The target is a helix-turn-helix transcriptional regulator from Bacillota.

Target sequence: MGVNRVKVARICKNLTQDEVSKLLGVTISTYNRKELGLVDFKREEVLRLAKILDLTLQDVNEIFFNNKLTDMLNKNQTA

Starting antibody Fv, with heavy (HC) and light (LC) chains each numbered sequentially: VH: QVQLKESGPGLVAPSQSLSITCTVSGFSLTNDAGHWVRQPPGKGLEWLGVISSPSYYFYNSALMSRLSINRDNSKSQVFLKLNSLQTDDTAIYYCARQRVDSERPNIYWGQGTLVTVSA VL: DIQMTQSPASLSASVGETVTITCRASENVDNRLAWYQHKQGKSPQLLVYNAANLAEGVPSRFSGSGSGTQFSLKINSLQPEDFGSYYCQHNLGSNRTFGGGTKLEIK

This is the structural model for those sequences.
Amino acid sequence: MGVNRVKVARICKNLTQDEVSKLLGVTISTYNRKELGLVDFKREEVLRLAKILDLTLQDVNEIFFNNKLTDMLNKNQTA
Amino acid sequence: QVQLKESGPGLVAPSQSLSITCTVSGFSLTNDAGHWVRQPPGKGLEWLGVISSPSYYFYNSALMSRLSINRDNSKSQVFLKLNSLQTDDTAIYYCARQRVDSERPNIYWGQGTLVTVSA
Amino acid sequence: DIQMTQSPASLSASVGETVTITCRASENVDNRLAWYQHKQGKSPQLLVYNAANLAEGVPSRFSGSGSGTQFSLKINSLQPEDFGSYYCQHNLGSNRTFGGGTKLEIK
Repeated sequence: MGVNRVKVARICKNLTQDEVSKLLGVTISTYNRKELGLVDFKREEVLRLAKILDLTLQDVNEIFFNNKLTDMLNKNQTA
Repeated sequence: QVQLKESGPGLVAPSQSLSITCTVSGFSLTNDAGHWVRQPPGKGLEWLGVISSPSYYFYNSALMSRLSINRDNSKSQVFLKLNSLQTDDTAIYYCARQRVDSERPNIYWGQGTLVTVSA
Repeated sequence: DIQMTQSPASLSASVGETVTITCRASENVDNRLAWYQHKQGKSPQLLVYNAANLAEGVPSRFSGSGSGTQFSLKINSLQPEDFGSYYCQHNLGSNRTFGGGTKLEIK
């Protein structure tokens, strides 16, 4: 569910897997496995993806953290 | 059969806001990008923007101060809002839904809806 | 923003002729150039994507070429159903920009 959103964003910007893999510094084969959800993106790769794909904090939370960042923030902000 | 239908106001006065709804029928498009395109009378096509999630969208830079695009996946709907209308916003407005389940383009177009901005 | 300059603005041709429409991008768009056909009273239809790939169902008499900033759409053996307007569109990155269009009229 979440990592499929990476594919949606990439296609929405009309970028190839080869182009994104080069910007991340991984092989296209490794990128494909990560985009399919078979291998996790590393923290630095998530940060780079957010810039490459213009992902918002909400997108990052939904895609890579299963919305758990919002849960943590809501707890800290509710009295 | 997949169908897209734009539902809009037809006639709107200047300075008001335009709202158009694009509804998908035939199947649910949960993995898609929604586009809006318009054609003023006697002029060419103009791309307005795209949305793939409530927080992931991009707008035509010339219109971005007046334009918003939203979507409701539970109803398979995409919405266009254009504020501060002028007569040159008169156009046929099209929605298009791009499936993103493959690297090949898979785009469904609506029939278009005419919006006339006139006093 | 990337601007698309399309020429000619209008073109008259007879059935059976070959026509070529050109499109120039103000910046390099690699191969991310699409061609659309738009007939009066119809929705736009994709003809070519990624500069040279025919969309599904498009007759082989249509062909696209080019890369970078210079692109062409060629229509061989023009048929009566081919008249209408044609638009190039860049689609690299977040924005899309259509060219000004070419109105193709059957002589």

All structures and effects on binding are computed, and none is measured experimentally.

Problem: What do HC p.Asp101Glu and HC p.Ser102Asn do to the starting design, our first incumbent?

Solution: The candidate is predicted to bind far more weakly. Both original CDR-H3 residues only graze target Lys7, with HC Ser102 also brushing target Ile11. No reliable pose emerges, and such faint contacts do not explain the loss.

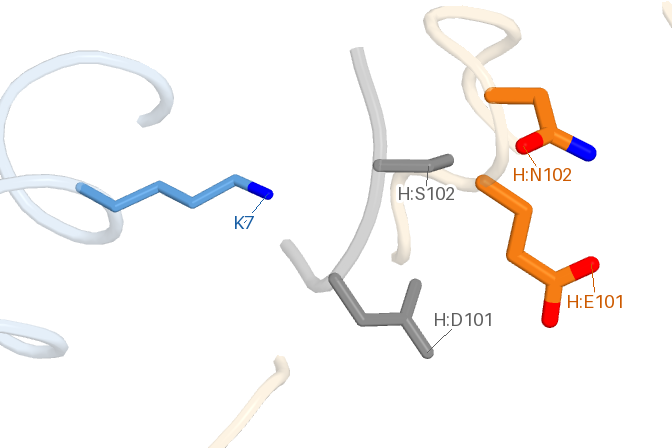
HC p.Asp101Glu and p.Ser102Asn overlaid on the incumbent's pose near target Lys7, with old side chains gray, new ones orange and target residues blue. Dashes in these pictures mark polar contacts in a single prediction; some don't hold up in repeat predictions, and the text doesn't count them.

Problem: How do HC p.Ser52Phe, HC p.Val100Tyr and LC p.Leu92Asn affect binding?

Solution: They are predicted to diminish it sharply. HC Val100 rests against target Val8 and Ile11, while HC Ser52 and LC Leu92 make only marginal contact. Two new aromatic rings may crowd the helix around target Val8, though the candidate's placement is uncertain.

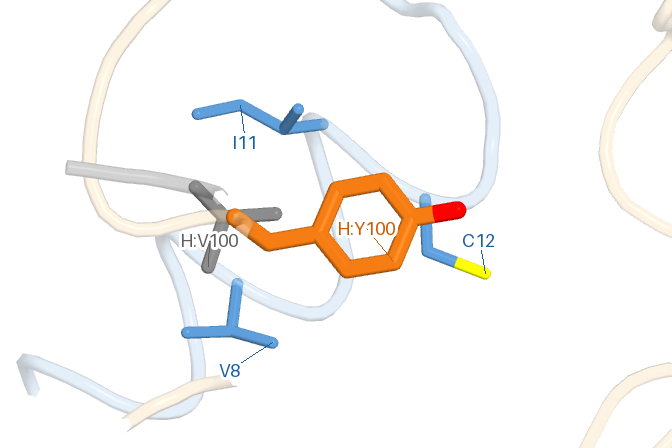
HC p.Val100Tyr with target Val8, Ile11 and Cys12.

Problem: What follows from HC p.Phe58Leu with LC p.Ser94Thr?

Solution: The pair is predicted to destabilize the complex greatly. HC Phe58, in CDR-H2, lies against target Asp54, and LC Ser94 skims target Lys13. Losing the flat ring may matter, but without a dependable pose the two effects cannot be separated.

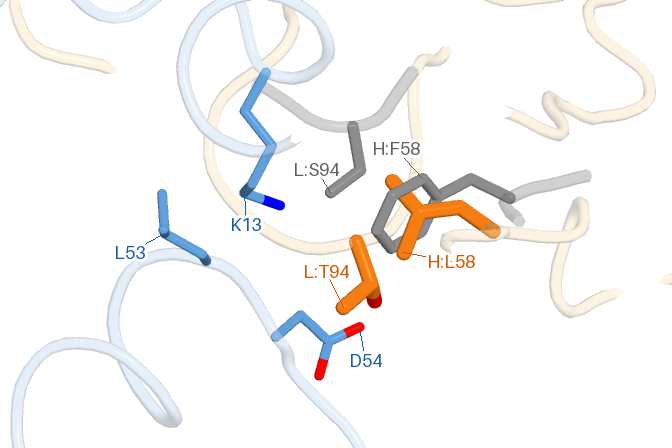
HC p.Phe58Leu and LC p.Ser94Thr with target Lys13, Leu53 and Asp54.

Problem: How does a candidate with HC p.Tyr56Leu and LC p.Ser94Ala fare?

Solution: It is predicted to bind more weakly. HC Tyr56 nestles among target Ala9, Cys12, Leu55 and Asp59 and hydrogen-bonds to the backbone of target Leu53. Leucine lacks both the ring and the hydroxyl, a plausible cause, although the new pose is unresolved.

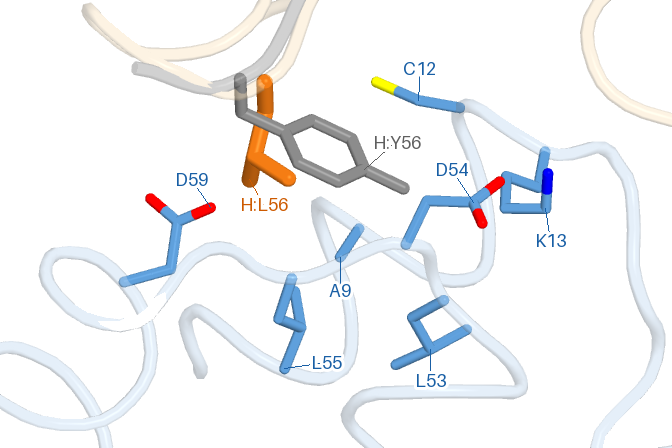
HC p.Tyr56Leu with target Ala9, Cys12, Leu53, Leu55 and Asp59.

Problem: What is the effect of HC p.Ser52Tyr, HC p.Ser55Glu and HC p.Gln98Asn?

Solution: Together they are predicted to diminish binding severely. HC Ser55 contacts target Gln58 and hydrogen-bonds to target Asp59, which could repel a glutamate. Tyrosine may also be too bulky at HC 52, whereas HC Gln98 hardly reaches target Ile11. No trustworthy pose is available to check these ideas.

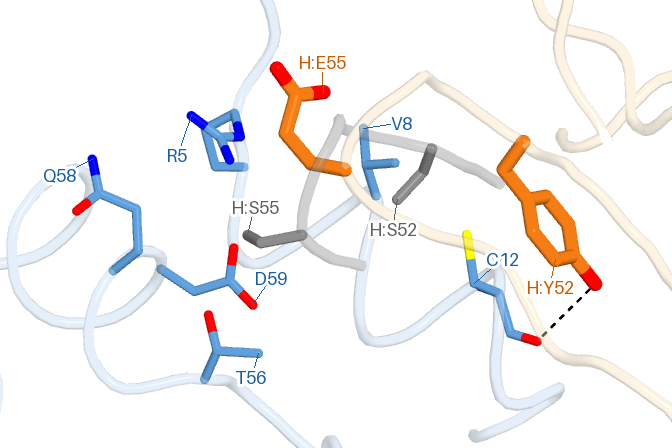
HC p.Ser55Glu and p.Ser52Tyr with target Val8, Gln58 and Asp59.

Problem: What happens with HC p.Val50Ile, HC p.Val100Lys and LC p.Asn50Lys?

Solution: The candidate is predicted to bind much more weakly, with no convincing pose. HC Val50 and LC Asn50 only brush target Cys12 and Asn14, respectively. The likelier problem is a long, charged lysine replacing the compact valine on hydrophobic target Val8 and Ile11.

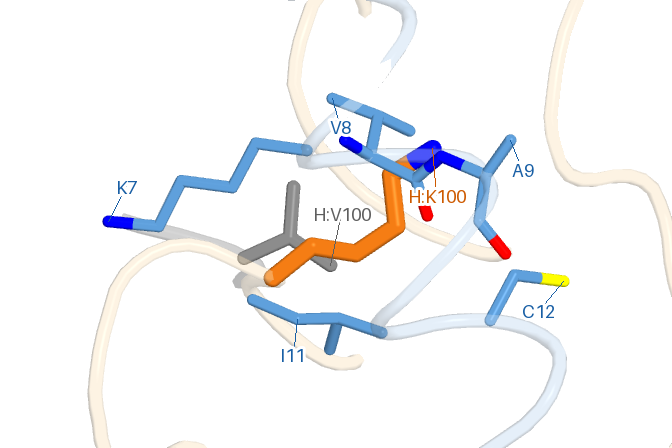
HC p.Val100Lys overlaid on the incumbent's pose near target Val8 and Ile11.

Problem: How do HC p.Ser53Arg and HC p.Ser102Asn change the complex?

Solution: They are predicted to destabilize it markedly. HC Ser53 hydrogen-bonds to target Arg5, so arginine could bring excess bulk and like-charge repulsion. The pose is unreliable, however, and HC p.Ser102Asn also appears in the first candidate, so it may contribute.

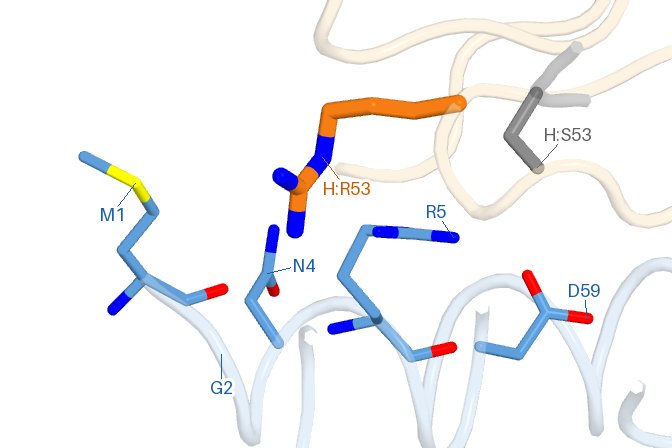
HC p.Ser53Arg overlaid on the incumbent's pose near target Asn4, Arg5 and Asp59.

Problem: What about HC p.Ser53Glu with LC p.Arg32Gln?

Solution: This combination is predicted to diminish binding greatly and yields no credible pose. LC Arg32, in CDR-L1, hydrogen-bonds to the backbone of target Asn14 and forms a salt bridge with target Glu19, which neutral glutamine cannot do. Both charges have now fared poorly at HC 53, suggesting that length may matter there.

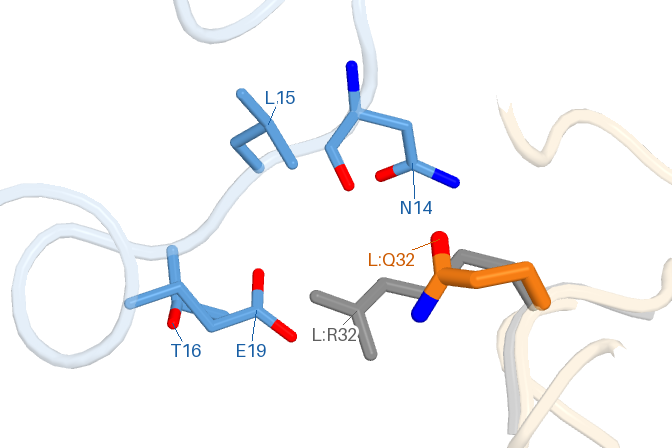
LC p.Arg32Gln overlaid on the incumbent's pose near target Asn14 and Glu19.

Problem: How does HC p.Ser53Arg perform alongside HC p.Ser55Asp?

Solution: The candidate is predicted to bind more weakly. The two serines hydrogen-bond to target Arg5 and Asp59, respectively, and each replacement matches the charge of its partner. Repulsion is a reasonable guess, though the pose remains in doubt.

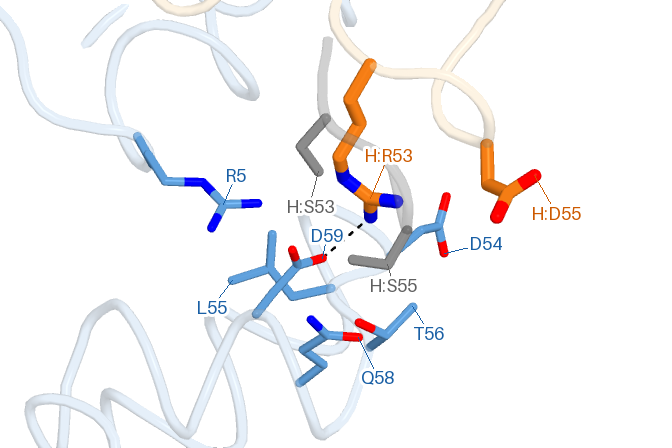
HC p.Ser53Arg and p.Ser55Asp with target Arg5, Gln58 and Asp59.

Problem: What results from HC p.Tyr56Leu, HC p.Glu103Lys and LC p.Arg32Lys?

Solution: The trio is predicted to destabilize the complex severely, leaving its geometry uncertain. Besides the loss of the tyrosine, a positive charge replaces HC Glu103, which forms a salt bridge with target Arg10. That probably outweighs any relief of repulsion from nearby target Glu35. LC 32 keeps its charge but loses the branched tip of arginine.

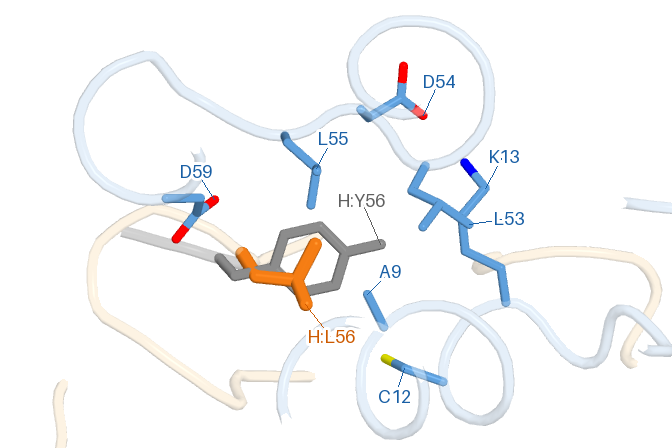
HC p.Tyr56Leu overlaid on the incumbent's pose near target Ala9, Cys12, Leu53 and Leu55.

Problem: What do HC p.Val100Trp and HC p.Ser102Glu do?

Solution: They are predicted to diminish binding steeply. HC 102 is peripheral, while tryptophan is the third larger residue tried against target Val8 and Ile11. Space there may be limited, but the model offers no firm pose to confirm it.

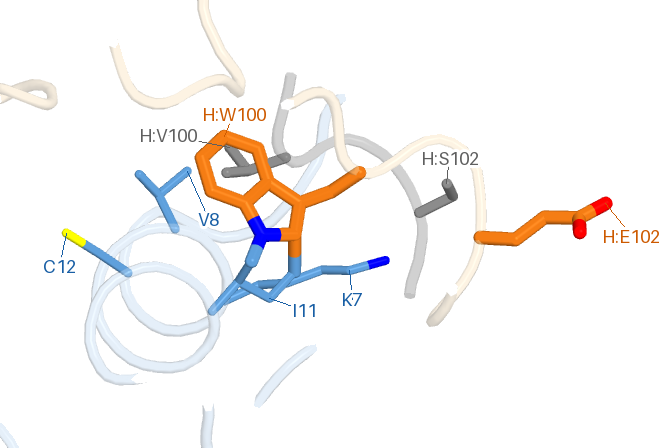
HC p.Val100Trp and p.Ser102Glu with target Lys7, Val8 and Ile11.

Problem: How does the combination of HC p.Ser52Gly, HC p.Tyr56Ile and LC p.Asn91Phe compare with the incumbent?

Solution: It is predicted to bind more weakly and cannot be placed with confidence. Isoleucine lacks the tyrosine's hydrogen bond to target Leu53, and phenylalanine cannot supply the side-chain bond from LC Asn91 to target Asn14. Glycine may also loosen CDR-H2.

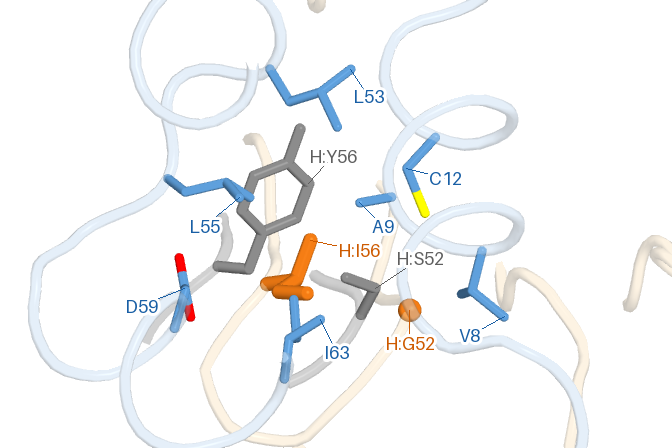
HC p.Tyr56Ile and p.Ser52Gly with target Val8, Ala9, Cys12 and Leu53.

Problem: What comes of pairing HC p.Ser52Gln with HC p.Tyr56Leu?

Solution: The pair is predicted to destabilize the complex strongly, with no reliable pose. The drop exceeds that of HC p.Tyr56Leu with LC p.Ser94Ala, so glutamine may add crowding near target Val8 to the loss of the tyrosine's contacts.

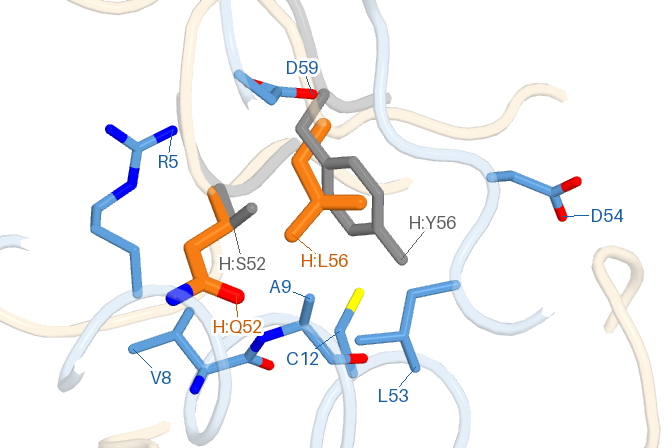
HC p.Tyr56Leu and p.Ser52Gln overlaid on the incumbent's pose near target Val8, Cys12 and Leu53.

Problem: What is the effect of HC p.Ser52Ala with HC p.Ser55Thr?

Solution: These mutations are predicted to boost binding, and the candidate becomes the incumbent. Where HC Ser52 only grazed target Val8, alanine sits against target Cys12. HC Thr55 keeps the contacts with target Gln58 and Asp59 and hydrogen-bonds to target Arg5, which HC Ser53 releases. Small, uncharged residues seem to suit both sites, though neither is tested alone.

Elsewhere, HC Gln98 gains hydrogen bonds to target Asn14 and the Ile11 backbone. LC Arg32 loses its bonds to target Asn14 and Glu19, while LC Asn31 picks up target Glu19, so that salt bridge appears dispensable.

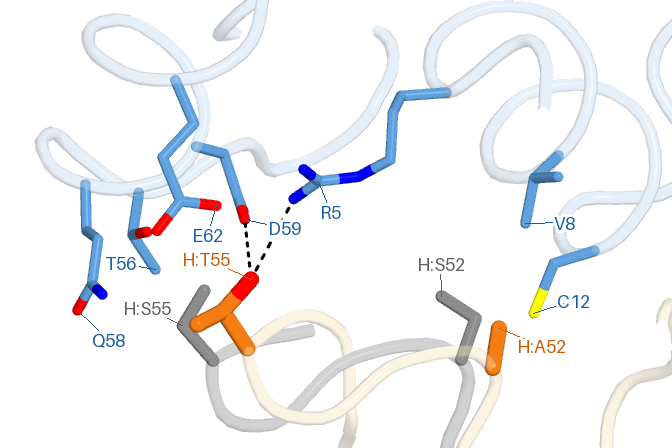
HC p.Ser55Thr and p.Ser52Ala with target Arg5, Cys12, Gln58 and Asp59.

Problem: How do HC p.Phe58Leu, LC p.Arg32Thr and LC p.Ser94Glu affect this incumbent?

Solution: The candidate is predicted to bind more weakly, so the incumbent stays. HC 58 still lies against target Asp54 and LC 32 against target Leu15, but LC Glu94 brings a like charge to the edge of target Asp54. Although HC Pro54 gains packing and HC Thr55 a backbone bond, the threonine's side-chain bonds to target Arg5 and Asp59 disappear, as does the bond from LC Asn31 to target Glu19. These indirect losses may explain the decline.

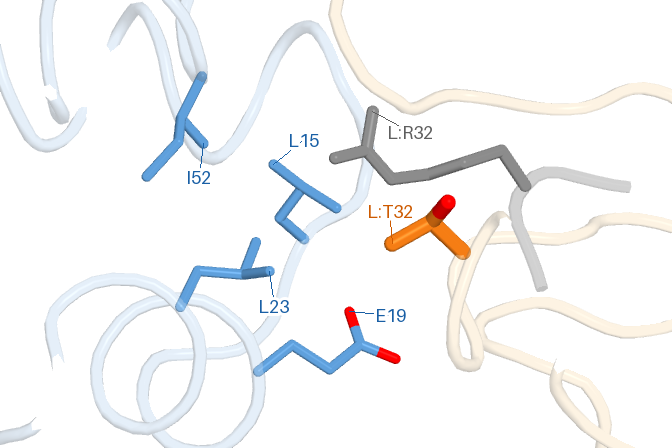
LC p.Arg32Thr with target Leu15, Glu19, Leu23 and Ile52.

Problem: What do HC p.Ser53Thr, HC p.Phe58His and HC p.Ser102Glu do to the incumbent?

Solution: They are predicted to stabilize the complex and are carried forward. Histidine keeps a flat ring against target Asp54 and adds a hydrogen bond to its backbone, plausibly the main gain, though it is not isolated. HC 53 and HC 102 remain marginal contacts, and HC Val50 loses its packing against target Cys12. The tolerance of glutamate here points to HC p.Val100Trp as the likelier cause of that earlier pair's decline.

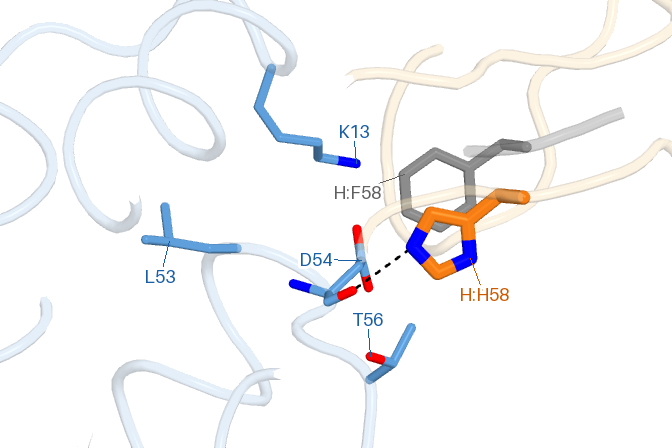
HC p.Phe58His with target Lys13, Leu53, Asp54 and Thr56.

This last candidate is the best overall, carrying HC p.Ser52Ala, p.Ser53Thr, p.Ser55Thr, p.Phe58His and p.Ser102Glu. It is predicted to bind far more tightly than the starting design, with moderate confidence in the modelled interface.

Final sequence: VH: QVQLKESGPGLVAPSQSLSITCTVSGFSLTNDAGHWVRQPPGKGLEWLGVIATPTYYHYNSALMSRLSINRDNSKSQVFLKLNSLQTDDTAIYYCARQRVDEERPNIYWGQGTLVTVSA VL: DIQMTQSPASLSASVGETVTITCRASENVDNRLAWYQHKQGKSPQLLVYNAANLAEGVPSRFSGSGSGTQFSLKINSLQPEDFGSYYCQHNLGSNRTFGGGTKLEIK

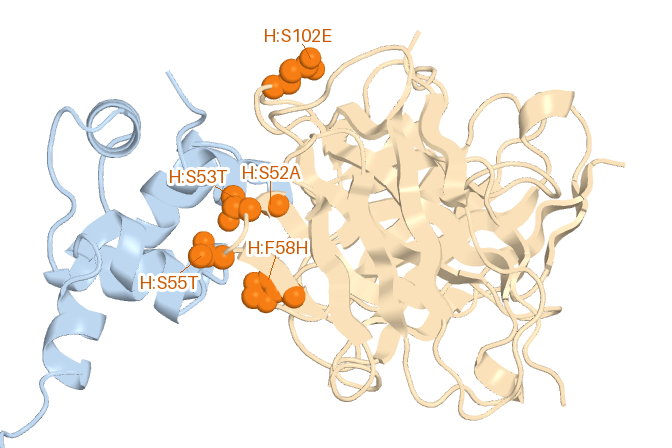
The final complex, with the target pale blue, the binder pale orange and the mutated side chains as orange spheres.

Against this target, the predictions favor a tyrosine at HC 56, packed among target Ala9, Cys12, Leu55 and Asp59 and bonded to the Leu53 backbone. Around it, they favor alanine at HC 52, a small hydroxyl residue at HC 53, threonine at HC 55 to bridge target Arg5 and Asp59, and a polar ring at HC 58 against target Asp54. In CDR-H3, they favor compact Val100 on target Val8 and Ile11, acidic Glu103 opposite target Arg10, and Gln98 bonding to target Ile11 and Asn14. The light chain supplies polar partners: LC Asn31 and Asn50 for target Glu19, LC Asn91 and Gly93 for target Lys13, and LC Arg96 for the target Cys12 backbone.

The predictions disfavor larger residues at HC 52 and 100, long charged ones at HC 53, acids at HC 55, and aliphatic replacements for the rings at HC 56 and 58. Because every candidate combines mutations, and most lack a reliable pose, these preferences remain inferences.